Scientist: The target is a DUF3291 domain-containing protein, with this sequence: MPPLPWRTKLPASPHQEYLVMASRLPLRSHRTIPRFLGLTMSVARQLEGTSGLVGYRLLAQPMRKTFWTLSAWTDRDALDAFVRTMPHLAVMGKLRTQMGPTRFTTWMAPGSALPIAWDDAMERLRRVPAPEGPASR

The starting minibinder is: DDFDFEIDGDFVKNYEKYQEFFELESRFMLSPELKEGISSDEIFDRFISILKENGVSEEILEILEKFKESGGWKKLVEKVRKEIAQ

The predicted pose of the binder on its target:
């Protein structure tokens, strides 16, 4: 059975605009990859029950110590509520000292552009300036 | 070769089944056995034994065996050892 690279939670209307969020999460050590995977699954479970989520994709690159996230939302309030809710809030607190400089970005995309391709999301993230020092706000 | 993968819905549906495995693997990656130069094959066998003693499912054990057969386990151990030596 083919995997679903984009977990569709709500059908997307082709002309409707949706808020897309992408992130790149580098880890400092290969030793923390298993713990990061376990904590990430807690966040994915949260996503499965989240209101306002149109769809998401999560990519792990263990040998590069890098994780990527991609999600589409009906509006910013839905994204903000997700970010502030457990376990996502607690997971980021636990992982903060184990990550290198993270990058994230948001943009609006029509429903006809969903699911967002990884190449597109990665290119957008490459253009985001690296944050200064750890734990940038 | 890079062993990239997407975390999909089957993974998430089986969250509880995998959570103990990730916790045990996390503890094992911090163990002194990785520092002592024991072969990656012997380390793997010890880890499998720990997982079996803790009731980890055969499905997860089979995934690990495939990872070892692909060369991923040896590469991972080598990267961790390089980091410890620094």
């Amino acid at each position: 059975m083919p995997p679903l690279p984009w977990r569709t939670k709500l059908p997307a209307s082709p002309h409707q605009e949706y808020l897309v969020m992408a992130s790149r999460l580098p880890l400092r050590s290969h030793r923390t990859i298993p713990r990061f995977l376990g904590l990430t699954m807690s966040v994915a479970r949260q996503l499965e029950g989240t209101s306002g989520l149109v769809g998401y994709r999560l990519l792990a690159q263990p040998m590069r110590k890098t994780f990527w996230t991609l999600s589409a939302w009906t509006d910013r309030d839905a994204l903000d509520a997700f970010v502030r809710t457990m376990p996502h809030l607690a997971v980021m607190g636990k992982l903060r000292t184990q990550m290198g400089p993270t990058r994230f970005t948001t943009w609006m995309a029509p429903g006809s552009a969903l699911p967002i391709a990884w190449d597109d999301a990665m290119e957008r993230l490459r253009r985001v300036p690296a944050p200064e020092g750890p734990a940038s706000r | 070769d890079d062993f990239d993968f997407e975390i999909d819905g089957d993974f998430v549906k089986n969250y509880e089944k995998y959570q103990e495995f990730f916790e045990l693997e996390s503890r094992f990656m911090l163990s002194p056995e990785l520092k002592e130069g024991i072969s990656s094959d012997e380390i793997f066998d010890r880890f499998i034994s720990i997982l079996k003693e803790n009731g980890v499912s055969e499905e997860i054990l089979e995934i690990l065996e495939k990872f070892k057969e692909s060369g991923g386990w040896k590469k991972l151990v080598e990267k961790v050892r390089k980091e410890i030596a620094q």

Colleague: All the structures and binding changes here are computed predictions, not measurements.

Scientist: After the binder edits Ile7→Trp + Phe22→Ser, how well does it bind?

Colleague: Probably less well, by prediction. Binder Ile7 pairs its backbone with target Leu58, while binder Phe22 covers target Pro34, Leu37, Gly38 and Met41. The variant has no reliable placement. Crowding the strand or stripping away the aromatic cover could each be responsible.

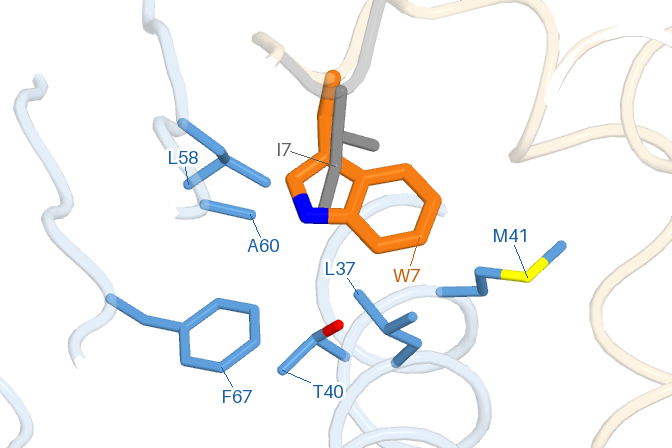
Ile7→Trp near target Leu37, Met41 and Leu58, with the old side chain gray, the new one orange and target residues blue. Only one of the repeated predictions is pictured each time, with dashes for its possible hydrogen bonds; the text goes by what most predictions agree on, which may be fewer bonds.

Scientist: Could Asp8→Phe + Leu76→Asn weaken the interaction?

Colleague: Yes, the predicted weakening is large. Binder Asp8 only grazes target Leu4, and binder Leu76 rests against target His30. Making that leucine polar may remove useful packing, but the variant's position is too uncertain to tell.

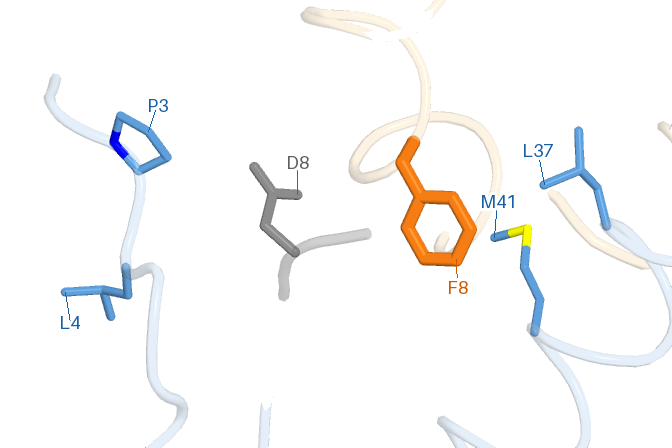
Asp8→Phe, overlaid on the earlier pose, with target Pro3, Leu4, Leu37 and Met41.

Scientist: Does Tyr15→Asn + Leu30→Asn give better affinity than the starting design has?

Colleague: Yes, predicted affinity improves, making this the running best. Binder Tyr15 gives up contacts with target Met41, Ser42 and Arg45, and binder Leu30 its faint touch on target Arg31. Neither asparagine makes a lasting contact. However, binder Asp10 gains a salt bridge to target Arg7, binder Tyr18 meets target Arg45, and binder Gln19 hydrogen-bonds to target Ser42, so the benefit may be indirect.

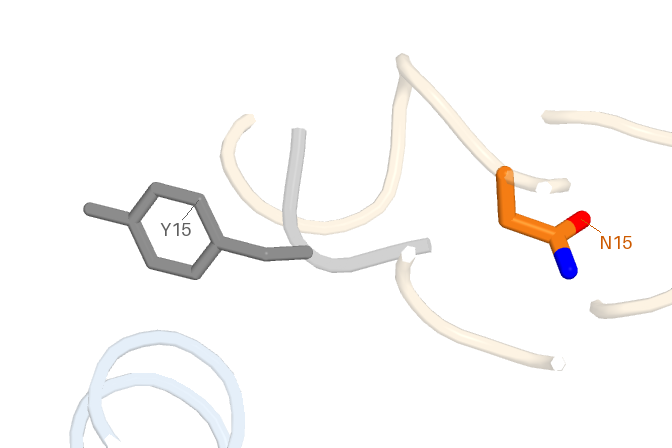
Tyr15→Asn, with the old binder overlaid on the new pose and no target residue close enough to draw.

Scientist: With Phe5→Ile + Phe11→Lys added, how well does it bind?

Colleague: Far better, the model predicts, and both edits carry forward. Binder Ile5 keeps the backbone hydrogen bond to target Ala60 without phenylalanine's packing on target Leu37, Ala60 and Pro62. Binder position 11 lets go of target Met41, while binder Phe3 moves from target Met63 to Pro62. Isoleucine's branched shape favors strands and lysine suits solvent, which may help, but neither edit can be credited alone.

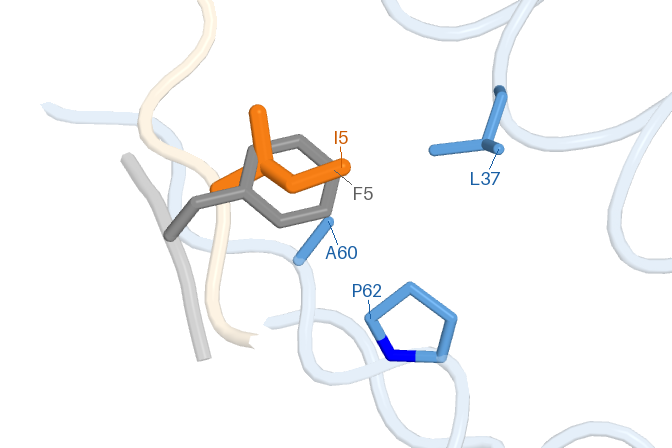
Phe5→Ile beside target Leu37, Ala60 and Pro62.

Scientist: Could Glu6→Asp + Ile63→Val weaken the interaction?

Colleague: Unlikely; predicted binding stays similar, and the running best stands. The shorter acid lies against target Pro5 instead of Leu4, and valine keeps isoleucine's contact with target Met41. Both edits preserve side-chain chemistry, which may explain the tolerance.

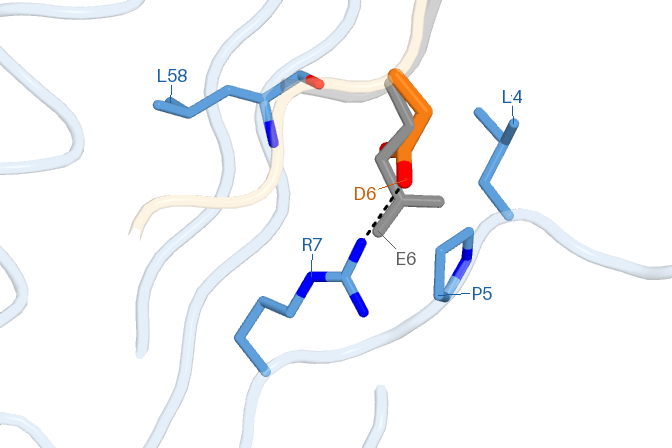
Glu6→Asp with target Leu4, Pro5, Arg7 and Leu58.

Scientist: Does Asp2→Trp + Ile84→Trp give better affinity than the running best has?

Colleague: No, predicted affinity is much poorer. Binder position 2 trades a salt bridge with target Arg64 for packing against it, and binder Trp84 leans on target Arg31, which isoleucine hardly reaches. Aromatic contact may be a poor substitute for charge pairing here.

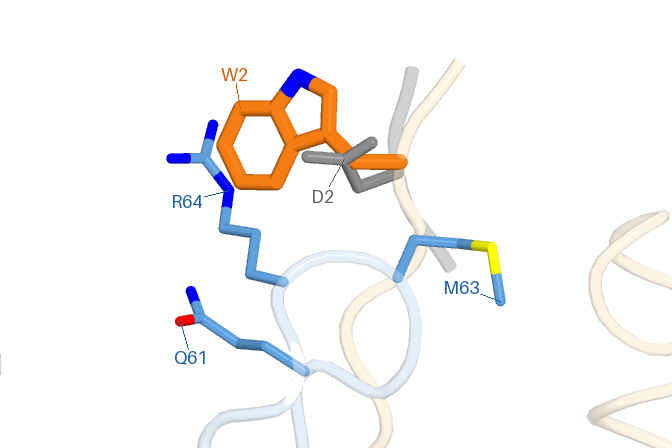
Asp2→Trp near target Gln61, Met63 and Arg64.

Scientist: How does binding fare after Ile5→Asn + Val12→Pro?

Colleague: It is expected to be far weaker, with no dependable bound arrangement. Binder Ile5 pairs with target Ala60, and binder Val12 contacts target Met41 and Arg45, with a backbone hydrogen bond to the latter. Asparagine favors strands less, and proline restricts the backbone and lacks an amide hydrogen, so either could disturb these attachments.

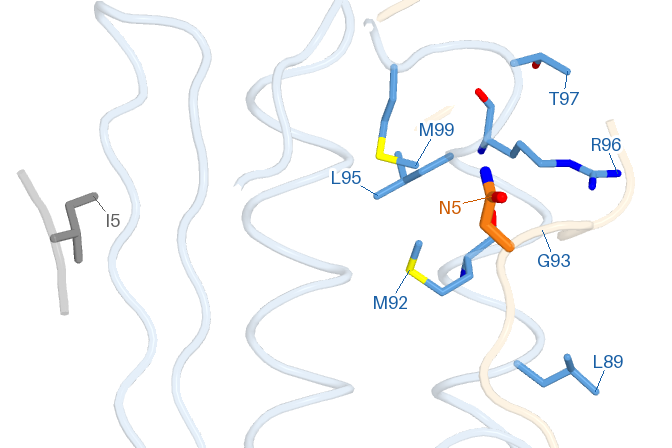
Ile5→Asn, overlaid on the earlier pose, with target Met92, Leu95 and Arg96.

Scientist: Could Glu6→Asn + Asn14→Ser loosen the complex?

Colleague: Unlikely; computed binding is about equal, and the edits are not kept. Binder Asn6 only skims target Pro3, Leu58, Leu59 and Trp118, whereas glutamate rests on target Leu4. Binder position 14 stays marginal to target Arg45. A negative charge at binder position 6 seems dispensable.

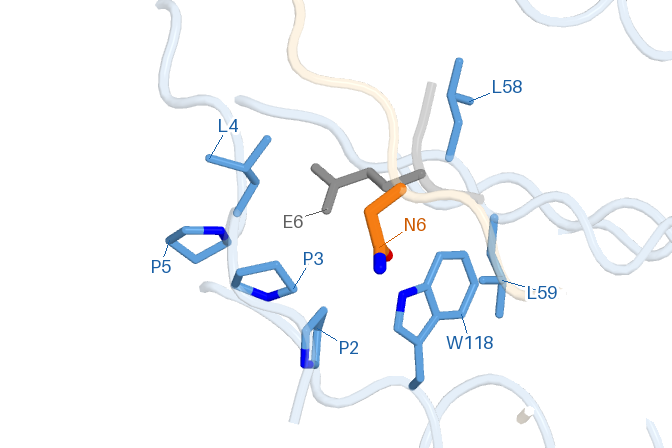
Glu6→Asn among target Pro3, Leu4, Leu58, Leu59 and Trp118.

Scientist: Does Ile60→Trp + Lys75→Ile improve affinity?

Colleague: No, modelled affinity falls. Binder Ile60 scarcely meets target Met41, while tryptophan covers both it and target Gly38. Binder position 75 touches target Met63 either way. The contacts don't readily explain the decline.

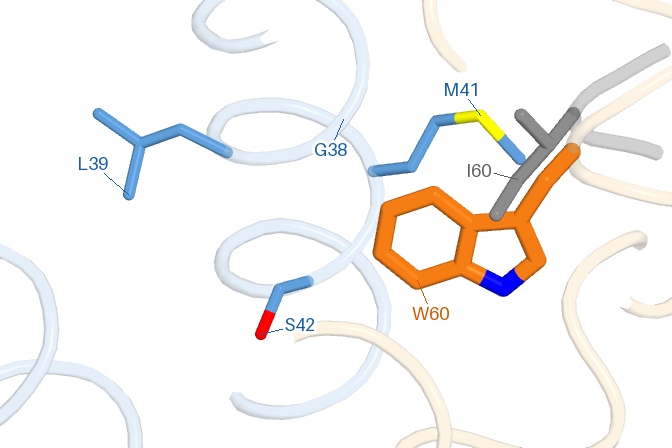
Ile60→Trp by target Gly38, Leu39, Met41 and Ser42.

Scientist: After Glu59→Lys + Ile84→Tyr, how well does it bind?

Colleague: Much less well, by prediction. Binder Glu59 and Ile84 only brush target Met41 and Arg31, respectively, and the variant cannot be placed with confidence. Reversing a charge may be unfavorable toward this arginine-rich target, but those light contacts leave the cause open.

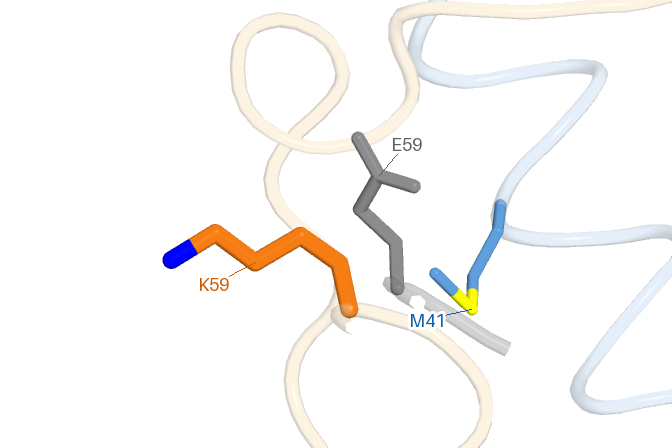
Glu59→Lys, overlaid on the earlier pose, with target Met41.

Scientist: Could Gly9→Leu + Ile60→Phe weaken the interaction?

Colleague: Yes, the model predicts a large loss. Binder Gly9's backbone hydrogen bond to target Tyr56 gives way to leucine packing against target Ala44, and binder Ile7 loses its pairing with target Leu58. Binder Phe60 adds contact with target Gly38 and Met41. Glycine may permit a loop shape that keeps the adjoining strand aligned.

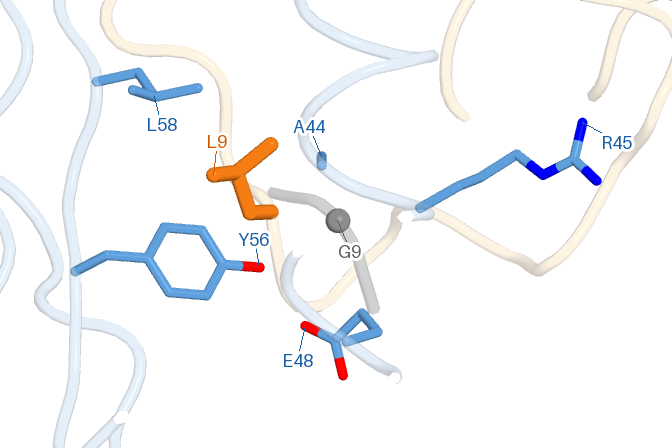
Gly9→Leu near target Ala44, Tyr56 and Leu58.

Scientist: Does Glu25→Leu + Phe67→Glu beat the running best's affinity?

Colleague: No, predicted affinity is poorer. Binder Leu25 still meets target Pro34 but loses glutamate's salt bridge and hydrogen bond to target Arg35. Binder Glu67 abandons phenylalanine's contacts with target Ile33, Leu37, Pro62 and Met63. Both edits look mismatched: one removes an arginine's charge partner, and the other offers a charge to a nonpolar patch.

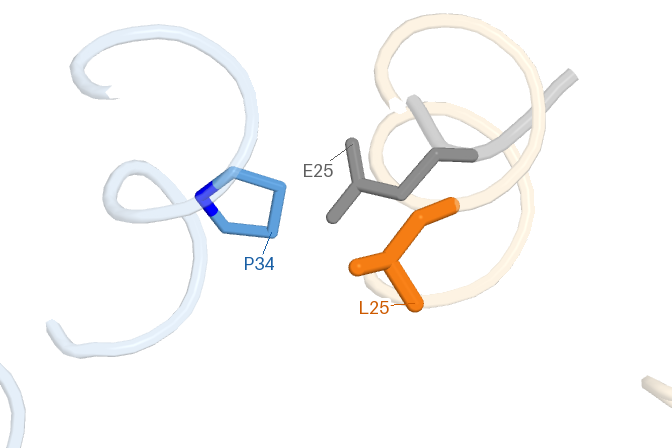
Glu25→Leu with target Pro34, the old binder overlaid on the new pose.

Scientist: How well does it bind with Glu6→Ala + Leu64→Trp?

Colleague: Less well, the model suggests. Alanine retains the contact with target Leu4, and binder position 64 extends from target Pro34 to touch Leu37 too. Binder Val12, however, loses its backbone hydrogen bond to target Arg45. The added bulk may unsettle the fit, though alanine could contribute.

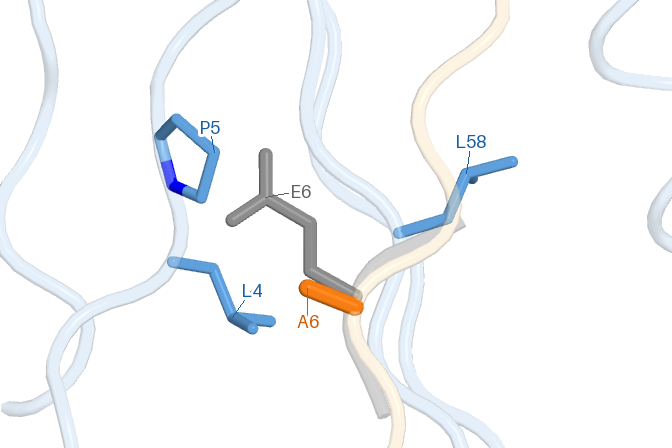
Glu6→Ala beside target Leu4, Pro5 and Leu58.

Scientist: Could Glu25→Leu + Ile60→Phe weaken binding?

Colleague: Yes, weaker binding is predicted. Binder Leu25 again keeps target Pro34 and loses Arg35, while binder Phe60 engages target Met41 more fully than isoleucine does. Binder Glu23 picks up a salt bridge to target Arg35, apparently without compensating. The effects of the two edits remain entangled.

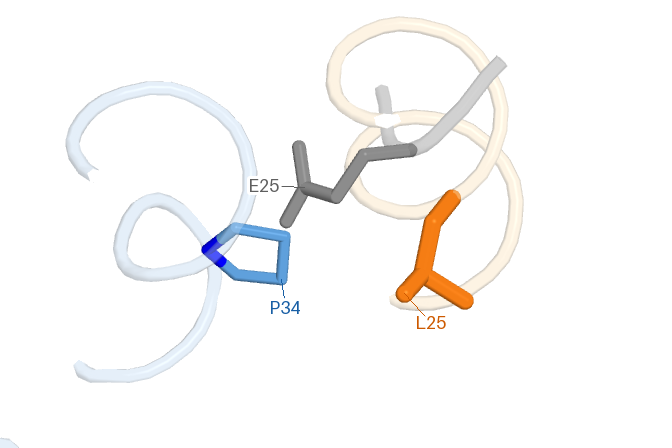
Glu25→Leu near target Pro34, with the old binder superimposed on the new pose.

Scientist: Does Glu6→Ile + Leu76→Phe give better affinity?

Colleague: No, computed affinity is far poorer, and no trustworthy pose emerges. Binder Glu6 lies against target Leu4, and binder Leu76 fits against target His30, Ile33 and Pro34. Since binder position 6 tolerates some change, a ring misfitting the leucine's site is plausible but unproven.

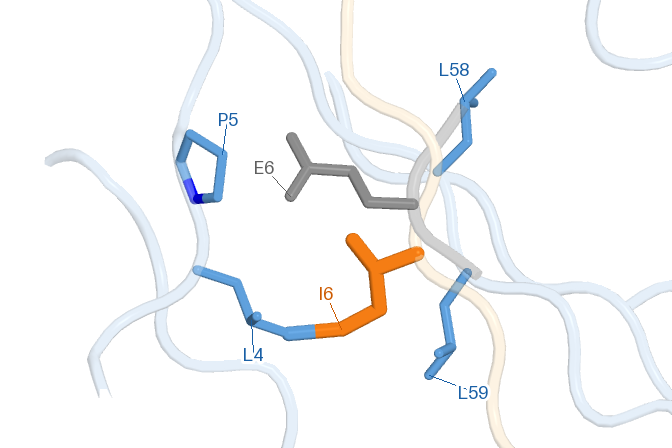
Glu6→Ile with target Leu4, Pro5, Leu58 and Leu59.

Scientist: After Ile7→Gly + Asp8→Ala, how well does it bind?

Colleague: Far less well, in the prediction. Binder Ile7 contacts target Thr40 and Met41 and pairs with Leu58, while binder Asp8 forms a salt bridge with target Arg7. The new contacts are uncertain, but glycine removes packing and tends to loosen strands, and alanine cannot pair charges.

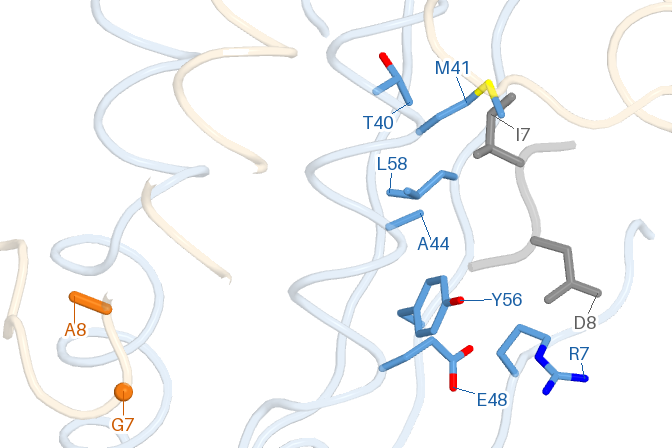
Ile7→Gly + Asp8→Ala, overlaid on the earlier pose, with target Arg7, Thr40, Met41 and Leu58.

Scientist: Could Gly9→Arg + Glu83→Gln weaken the interaction?

Colleague: Yes, it is predicted to weaken greatly. Binder position 9 loses its backbone bond to target Tyr56, and binder position 83 its hydrogen bond to target Ser29 and salt bridge to Arg31. Neither replacement holds a contact. The binder shifts, and its Asp4 and Ile5 lose their bonds to target Gln61 and Ala60, again suggesting that the glycine may help seat the strand.

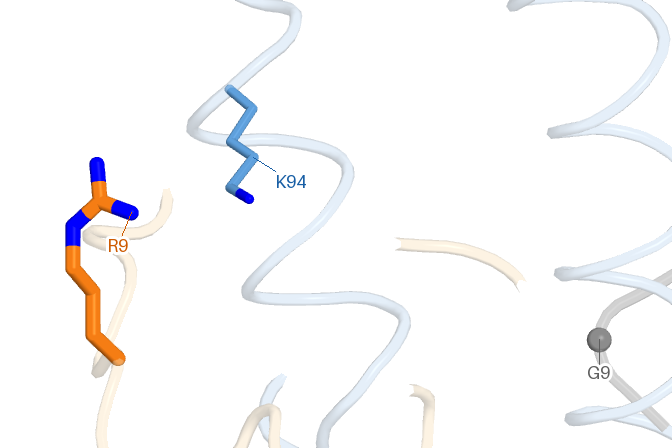
Gly9→Arg with target Lys94, the old binder overlaid on the new pose.

Scientist: Does Asp1→Ser + Gln19→Leu give better affinity than the running best has?

Colleague: Yes, predicted affinity is better, and both edits are kept. Neither position contacts the target consistently, before or after. Binder Phe22 gains target Leu95 and binder Phe3 returns to target Met63, while some packing on target Ile33 and Pro34 disappears. Leucine may stabilize its helix, but the contacts give no clear explanation.

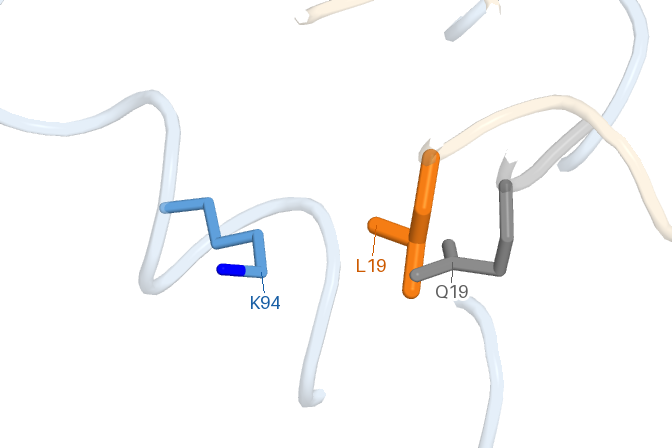
Gln19→Leu near target Lys94.

Scientist: Which design is best overall?

Colleague: The one carrying Asp1→Ser + Phe5→Ile + Phe11→Lys + Tyr15→Asn + Gln19→Leu + Leu30→Asn. It has a confidently modelled interface and is predicted to bind far better than the start: SDFDIEIDGDKVKNNEKYLEFFELESRFMNSPELKEGISSDEIFDRFISILKENGVSEEILEILEKFKESGGWKKLVEKVRKEIAQ

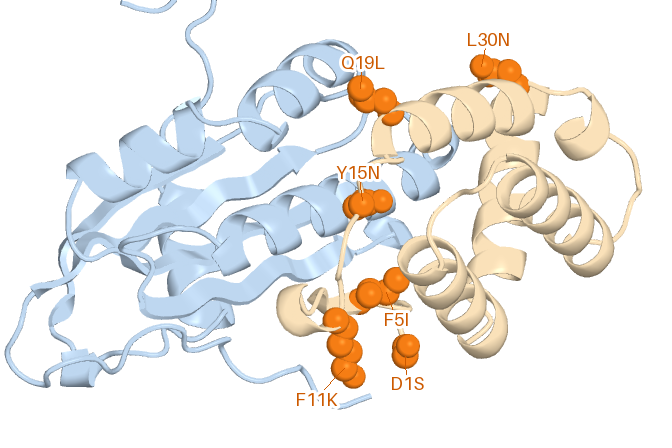
The whole final complex, with the target pale blue, the binder pale orange and side chains that differ from the start as orange spheres.

Scientist: What does this target want from a binder?

Colleague: The predictions favor a binder strand with isoleucines at 5 and 7, paired with the backbone of target Ala60 and Leu58, followed by binder Gly9 bonding to target Tyr56. They favor nonpolar binder residues, Phe22, Phe67 and Leu76, against target Leu95, Pro62 and the His30 to Pro34 stretch, respectively. Acids suit the target's arginines: binder Asp2 meets target Arg64, binder Asp8 and Asp10 meet target Arg7, and binder Glu25 meets target Arg35. Binder Glu83 adds hydrogen bonds to target Ser29 and His30, while binder position 6 accepts glutamate, aspartate or asparagine.

The predictions disfavor disrupting the strand, replacing the binder's Gly9, removing its salt bridges at 2, 8 or 25, making its nonpolar anchors polar, or adding aromatic bulk at its positions 60, 64, 76 or 84. Every variant pairs two edits, so each preference at a single position remains an inference.